# Editing a minibinder against quinol monooxygenase YgiN

The target was the bacterial quinol monooxygenase YgiN.

Target sequence: MLIVTGTIELDEDSVAPAREAARVMMEETRREDGCLTYEFAQVIGTETRFRIYEEWRDRAALEAHFATPHMATFRAALAGLNVVSRRLVTISDGRIEPL

Starting minibinder: SNEEELLRKLPIVIRIFKLLERLFELKESGDESPETKAEMKRIQKEITALVAIFFNKPEEFMPALQLLKEVDPELYKKAEEMLEKYKV

A model of the two together, with the target as the first chain:
Amino acid sequence: MLIVTGTIELDEDSVAPAREAARVMMEETRREDGCLTYEFAQVIGTETRFRIYEEWRDRAALEAHFATPHMATFRAALAGLNVVSRRLVTISDGRIEPL
Amino acid sequence: SNEEELLRKLPIVIRIFKLLERLFELKESGDESPETKAEMKRIQKEITALVAIFFNKPEEFMPALQLLKEVDPELYKKAEEMLEKYKV
């Protein structure tokens, strides 16, 4: 199981169109085989910062995700916006247990 | 047909990536003038509107992008470079 997580920072004018593109992206991605969790969350107390949290069954599922039609559409949407900064990481070998 | 639909969508995809090319040129210029910022905002709004055409039909965007590889390989190469950093 792989975790993909991090943050994206936008300028103010990009927030509304990014939220719409992200809504469509989340709906499509959650239907993918091997997608366990897929969330874009606006950070409380900020207007422009988004937390990204994803869980994938394995690396093959994540690589298939990068090749999807909805990923291509989403990339084009983000490229047309002002993404001020982006930092995403993968976390592998994680064990999930109840708190 | 699938070919007729692709030919209809290809001009939209070409327009998206030509606008992206222009937007990135303006960003790289470092020009902070009000005129340049206004042009960038107009370009961003047009790109947003054009890409939204594919939100309900993402399966149409990727084949049109692949057709672009055949008809304008240089624009296709730039398109891939522009999109590479937005893996999410």

All structures and outcomes here are computed predictions, with no affinity measurements behind them.

## Candidate 1: L20F+F61L+Y86L

L20F+F61L+Y86L ranked far lower than the starting design. The binder's L20, in helix 1, had packed against target A79, and its F61, in helix 3, against A72, T73 and A76. Y86, in the binder's C-terminal tail, had covered target R75, L78, A79 and V83. With all three side chains reshaped, no reliable pose emerged, and the damage could not be assigned to any one edit.

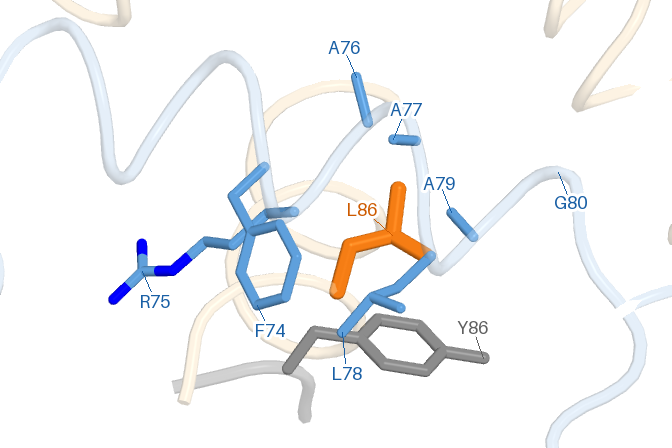
Y86L near target R75, L78 and A79, with the variant laid onto the earlier pose, the old side chain gray, the new one orange and target residues blue. Dashes in these pictures mark polar contacts in a single prediction; the text counts only contacts that most of the models share.

## Candidate 2: F54S

F54S was computed to be highly unfavorable, leaving the binder without a dependable placement. F54, in binder helix 2, had only grazed target T73, so lost contact hardly explained the result. The ring may instead have supported the binder's own helical packing, which a small polar serine could not do.

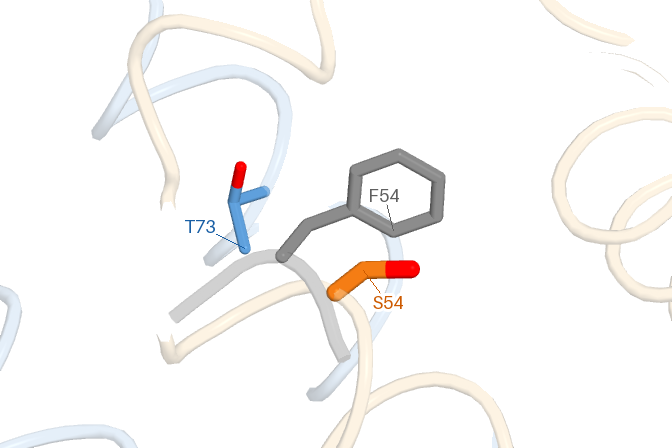
F54S beside target T73.

## Candidate 3: L83Y+V88Q

L83Y+V88Q ranked much worse than the start. L83, in binder helix 4, had rested on target R75 and A76. The binder's last residue, V88, had nestled among target F40, I52, F74 and L88 while its backbone hydrogen-bonded to Y38 and H65. The variant could not be placed with confidence. A polar glutamine seemed ill suited to that greasy pocket, though the bulkier tyrosine could also have been responsible.

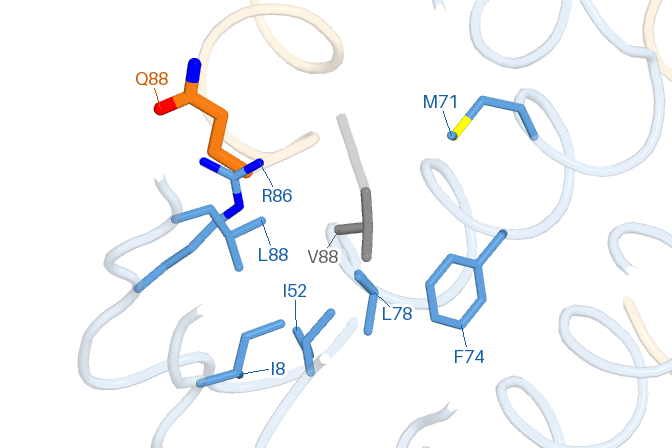
V88Q among target I52, F74 and L88, with the variant laid onto the earlier pose.

## Candidate 4: L83E

L83E was predicted to diminish binding sharply. The binder's leucine had packed on R75 and A76 of the target helix, and glutamate yielded no trustworthy pose despite the positive charge nearby. This suggested that the position needed a fitting nonpolar side chain more than a charged partner for the arginine.

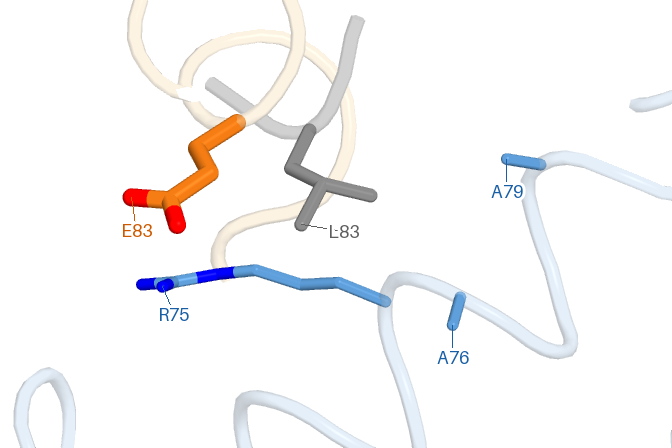
L83E near target R75, A76 and A79.

## Candidate 5: L20K

L20K was expected to hurt binding severely, and its complex could not be modelled reliably. The binder's L20 had lain against target A79, whose methyl group offers nothing to offset a charge. Partly burying a lysine there was probably costly. The starting design remained the best design so far.

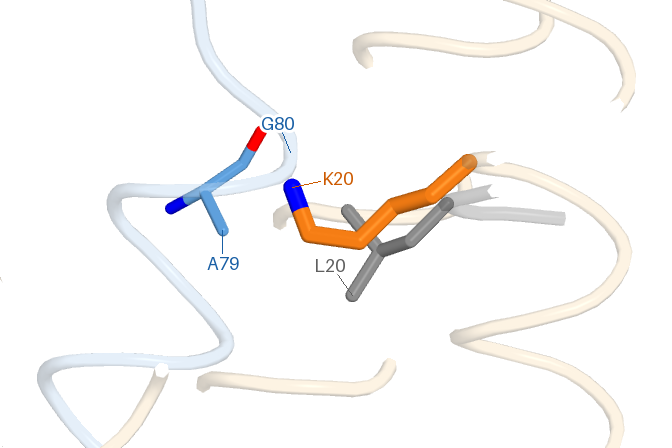
L20K near target A79 and G80, with the variant laid onto the earlier pose.

## Candidate 6: F55Y+K85D

F55Y+K85D ranked higher and became the best design so far. In binder helix 2, tyrosine kept the phenylalanine's packing on target E20, A21, V24 and T73. In helix 4, aspartate kept the lysine's hydrogen bond to target R86, which ran through the binder's backbone. Binder L83 lost touch with A76. These contacts did not explain the gain, and neither edit could be credited alone.

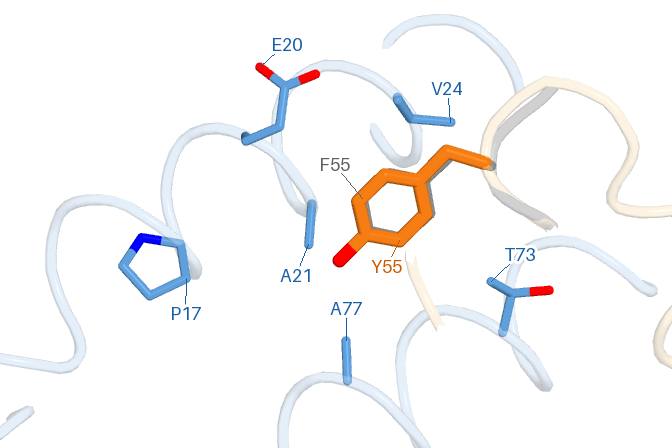
F55Y facing target E20, A21, V24 and T73.

## Candidate 7: E35K+Q66E

E35K+Q66E ranked about level with candidate 6 and was not kept. Neither position, in binder helices 2 and 3 respectively, made lasting contact with the target before or after. The altered charges were probably too far from the interface to matter.

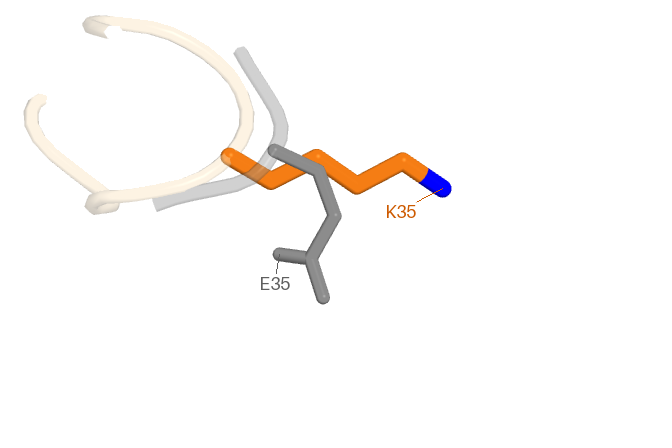
E35K, with no target residue close enough to be drawn.

## Candidate 8: M62T

M62T was computed to be roughly neutral, so candidate 6 stood. The methionine in binder helix 3 had packed on target P69 and A72, whereas the shorter threonine only brushed them. That packing apparently contributed little.

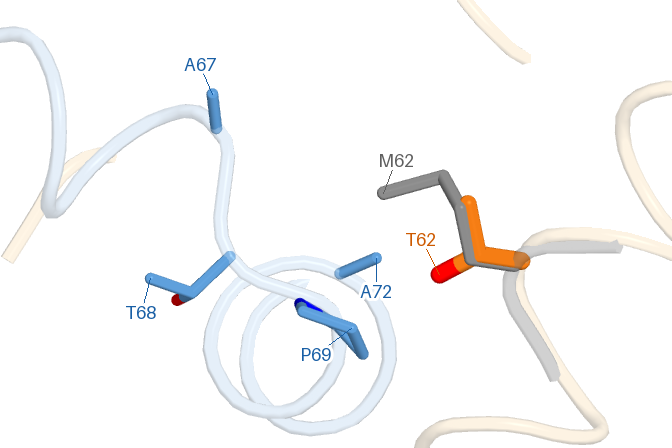
M62T near target P69 and A72.

## Candidate 9: K41V+Q44F+M62N

K41V+Q44F+M62N ranked far below candidate 6. In binder helix 2, valine removed K41's salt bridge to target D13. Position 44, which had lightly touched target G80, L81 and N82, now held a ring that merely skimmed P17. N62 gave up the packing on P69 and A72 for a faint contact with A67. The binder's Y55 also lost E20, and F61 lost A76. Since shortening residue 62 had been tolerated, the helix 2 edits were the likelier cause, although asparagine was not tested alone.

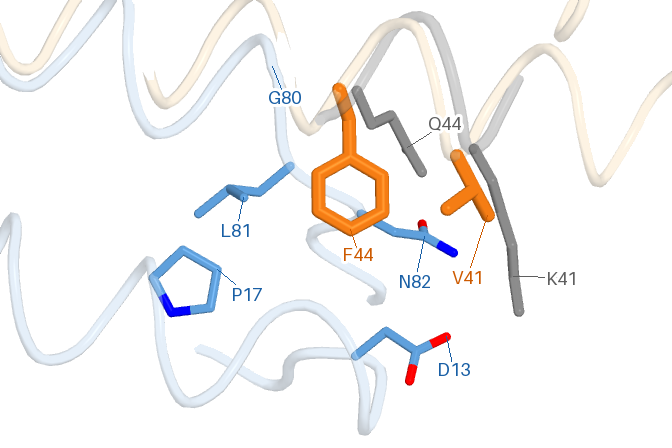
Q44F and K41V near target D13, P17, G80, L81 and N82.

## Candidate 10: M40I+M62T+D85K

M40I+M62T+D85K was predicted to boost binding and replaced candidate 6 as the best design so far. Residue 40, in binder helix 2, had no stable target contact in either form. T62 again just grazed target P69 and A72, and the restored K85 kept the backbone bond to R86.

The gains appeared elsewhere. Binder K27, in helix 1, hydrogen-bonded to target N82 and the L81 backbone, and Q44 to the G80 backbone, while Y55 lost T73. M62T alone had been neutral, which pointed to the other edits or their combination. The improvement also showed that aspartate at 85 was dispensable.

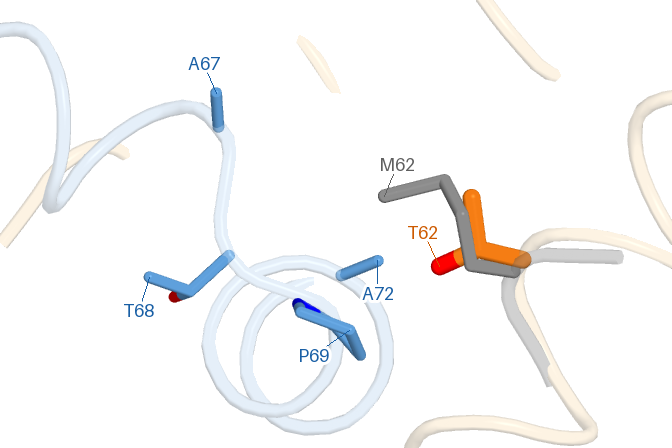
M62T beside target A67, T68, P69 and A72.

## Candidate 11: P63A

P63A ranked better than candidate 10 and was carried forward. Neither proline nor alanine at this position in binder helix 3 made steady contact with the target, but nearby E59 began to pack on target P69. Alanine restores a backbone hydrogen-bond donor and favors helices, so the benefit may have come from a more regular helix 3.

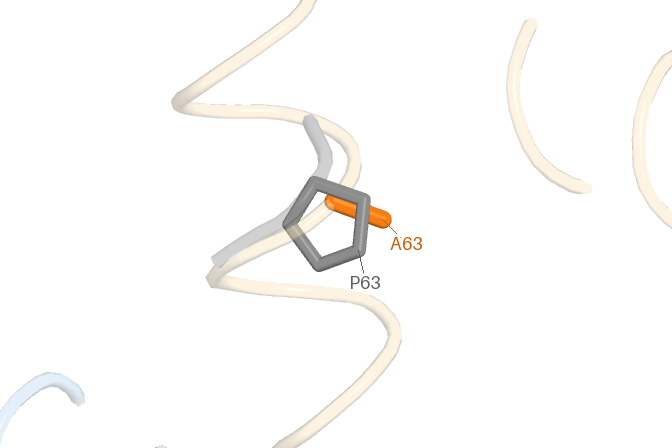
P63A, with no target residue near enough to be shown.

## Candidate 12: L20N+L23M+F61K

L20N+L23M+F61K was computed to be strongly unfavorable against candidate 11. Binder L20 and L23, both in helix 1, had covered target A79 and G80, and F61 had spanned A72, T73 and A76. No credible pose remained. Placing an amide and a charge against this largely nonpolar helix face was a plausible cause, consistent with L20K, but the edits could not be separated.

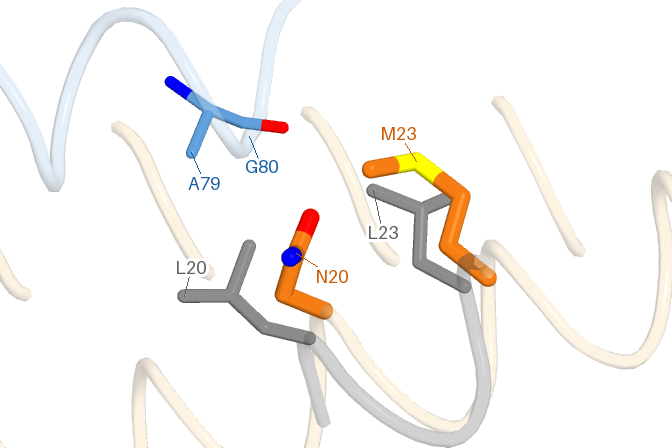
L20N and L23M near target A79 and G80, with the variant laid onto the earlier pose.

## Candidate 13: Y86D

Y86D ranked neither higher nor lower to any clear degree, and candidate 11 was retained. The binder's tail traded tyrosine's packing on target R75, L78, A79 and V83 for a salt bridge to R86 and a backbone hydrogen bond to R75. Next door, binder K87 lost its packing on R75 and its backbone bond to R86, but also escaped the like charge of R75. The gains and losses seemed to cancel in this arginine-lined region.

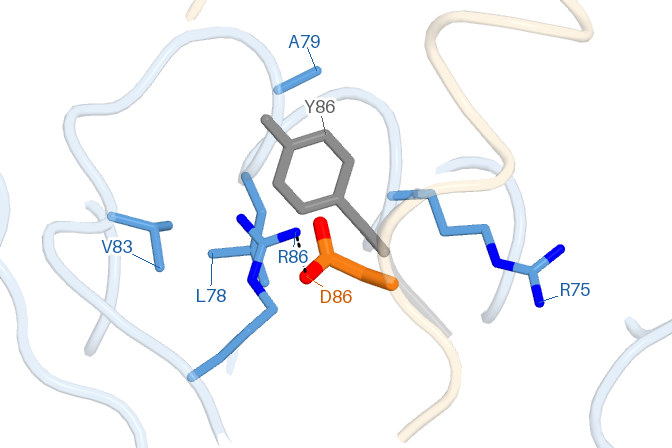
Y86D among target R75, L78, A79, V83 and R86.

## Candidate 14: F61N+L83N

F61N+L83N was expected to hurt binding greatly. Binder F61 and L83 had both packed on target A76, with F61 also reaching A72 and T73, and L83 reaching R75. With two small amides in their place, the pose became uncertain. As with L83E, removing nonpolar cover from this helix was the likely problem.

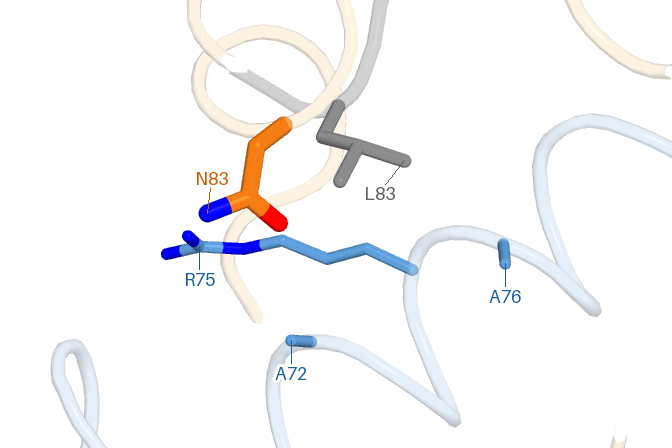
L83N near target A72, R75 and A76.

## Candidate 15: Q44K+P58L+F61Y

Q44K+P58L+F61Y ranked much lower than candidate 11. The binder's Q44 had hydrogen-bonded to target N82 and the G80 backbone, whereas lysine only leaned on G80. In binder helix 3, residue 58 shifted from target P69 and H70 to E28, H70 and T73, and Y61 kept A72 and T73 but lost A76.

Binder T48 gained a hydrogen bond to the G80 backbone, but L20, L23 and K27 lost their hold on target A79, G80 and L81. Such scattered changes suggested that the whole binder had shifted.

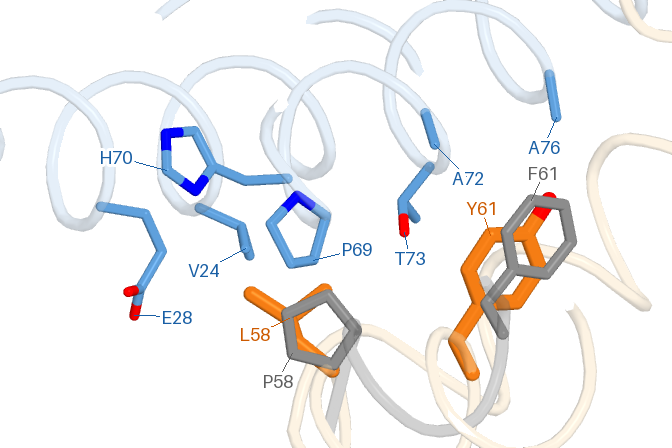
P58L and F61Y near target E28, P69, H70, A72, T73 and A76.

## Candidate 16: F24E+Q44K+Y55S

F24E+Q44K+Y55S was predicted to diminish binding relative to candidate 11. In binder helix 1, F24E removed a slight contact with target A79. K44 exchanged the hydrogen bonds to G80 and N82 for a salt bridge to target D11, and S55 barely reached V24, where tyrosine had packed on both A21 and V24.

Binder K27 also lost its bonds to L81 and N82, and K41 its bridge to D13. The new salt bridge and an added backbone bond from binder Y86 to target R75 apparently did not compensate.

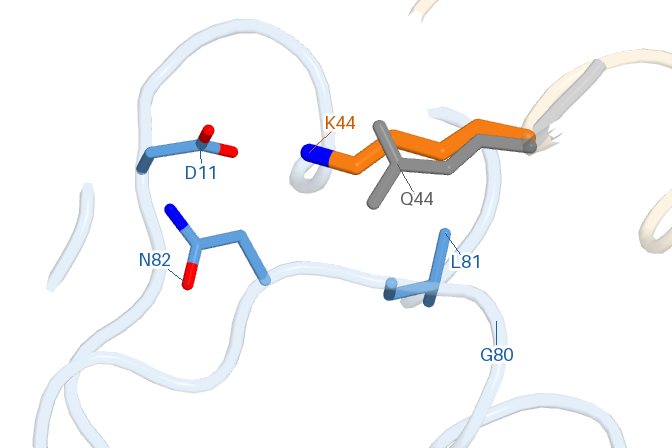
Q44K near target D11, G80, L81 and N82.

## Candidate 17: K27F+Q44A+Y86L

K27F+Q44A+Y86L ranked far worse than candidate 11. Phenylalanine and alanine lack the polar groups with which binder K27 and Q44 had bonded to target G80, L81 and N82. F27 found no steady contact, and A44 scarcely touched G80. Binder L86 kept target L78 and A79, lost V83 and met R75 through a backbone bond instead of packing, while K87 moved off R75. Because Y86D had been tolerated, the missing hydrogen bonds were the more probable cause, though no variant isolated them.

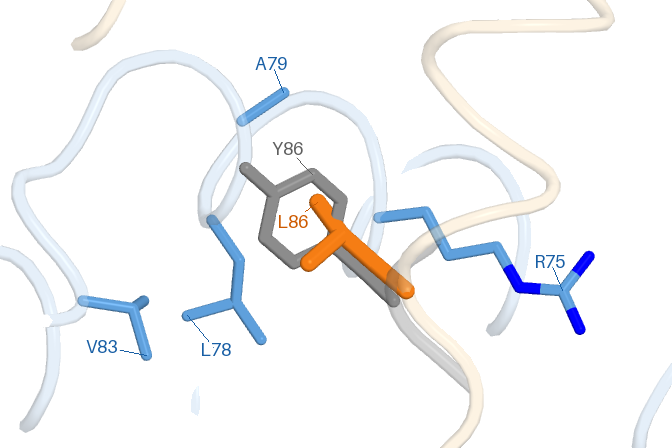
Y86L beside target R75, L78, A79 and V83.

## Candidate 18: P58T+K87Y

P58T+K87Y was computed to make no clear difference and was not adopted. The binder's T58 kept proline's contacts with target P69 and H70 and added T73. In the tail, Y87 retained the packing on F66 and R75 and the backbone bond to R86, added M71, and replaced the like-charge approach to R75 with a hydrogen bond. Binder Y55 regained T73, and L83 formed a backbone bond to R75. The contacts did not explain why this richer interface ranked no higher.

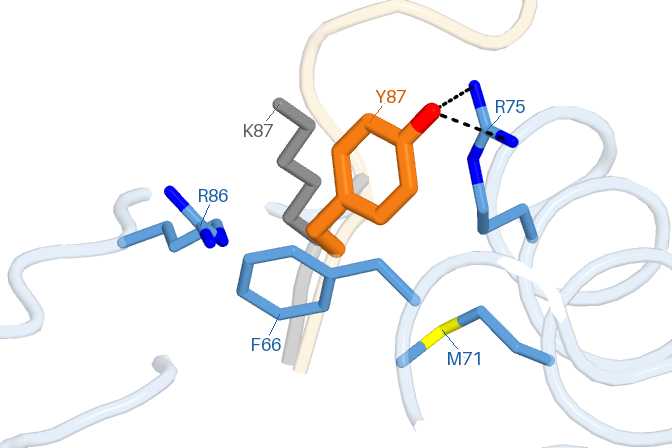
K87Y among target F66, M71, R75 and R86.

## The final design

Candidate 11 was the best overall, carrying M40I+F55Y+M62T+P63A, with K85D having been reversed. It ranked far higher than the start, and its interface was predicted with confidence.

Final sequence: SNEEELLRKLPIVIRIFKLLERLFELKESGDESPETKAEIKRIQKEITALVAIFYNKPEEFTAALQLLKEVDPELYKKAEEMLEKYKV

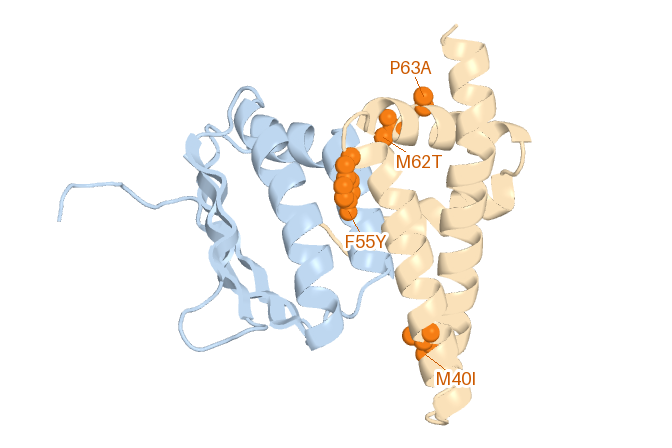
The whole final complex, with the target pale blue, the binder pale orange and side chains that differ from the start as orange spheres.

## What this target wants from a binder

The predictions favored nonpolar cover for the target's helical stretch from P69 to G80, where small alanine and glycine residues let a binder approach closely. Binder L20, L23, I47, V51, F61 and L83 supplied it. Single edits argued against lysine at 20 and glutamate at 83, and for keeping F54, perhaps for the fold. Every candidate that altered F61 ranked far lower, though always with other edits present. Beside this stretch, the favored designs held an aromatic ring at 55 against target A21 and V24.

At the edge, the predictions favored polar partners: binder K27 and Q44 for target G80, L81 and N82, and K41 for D13. Candidates replacing them ranked lower, again only in combinations. In the tail, the best design tucked a small hydrophobic V88 among target F40, I52, F74 and L88, with binder backbone bonds to Y38, H65 and R86. Binder positions 58, 62 and 85 to 87 each accepted an alternative, and alanine was favored over proline at 63.

The changes to avoid, by these predictions, were polar or charged residues against the target's nonpolar helix face, and the loss of hydrogen-bond partners for the G80 to N82 segment.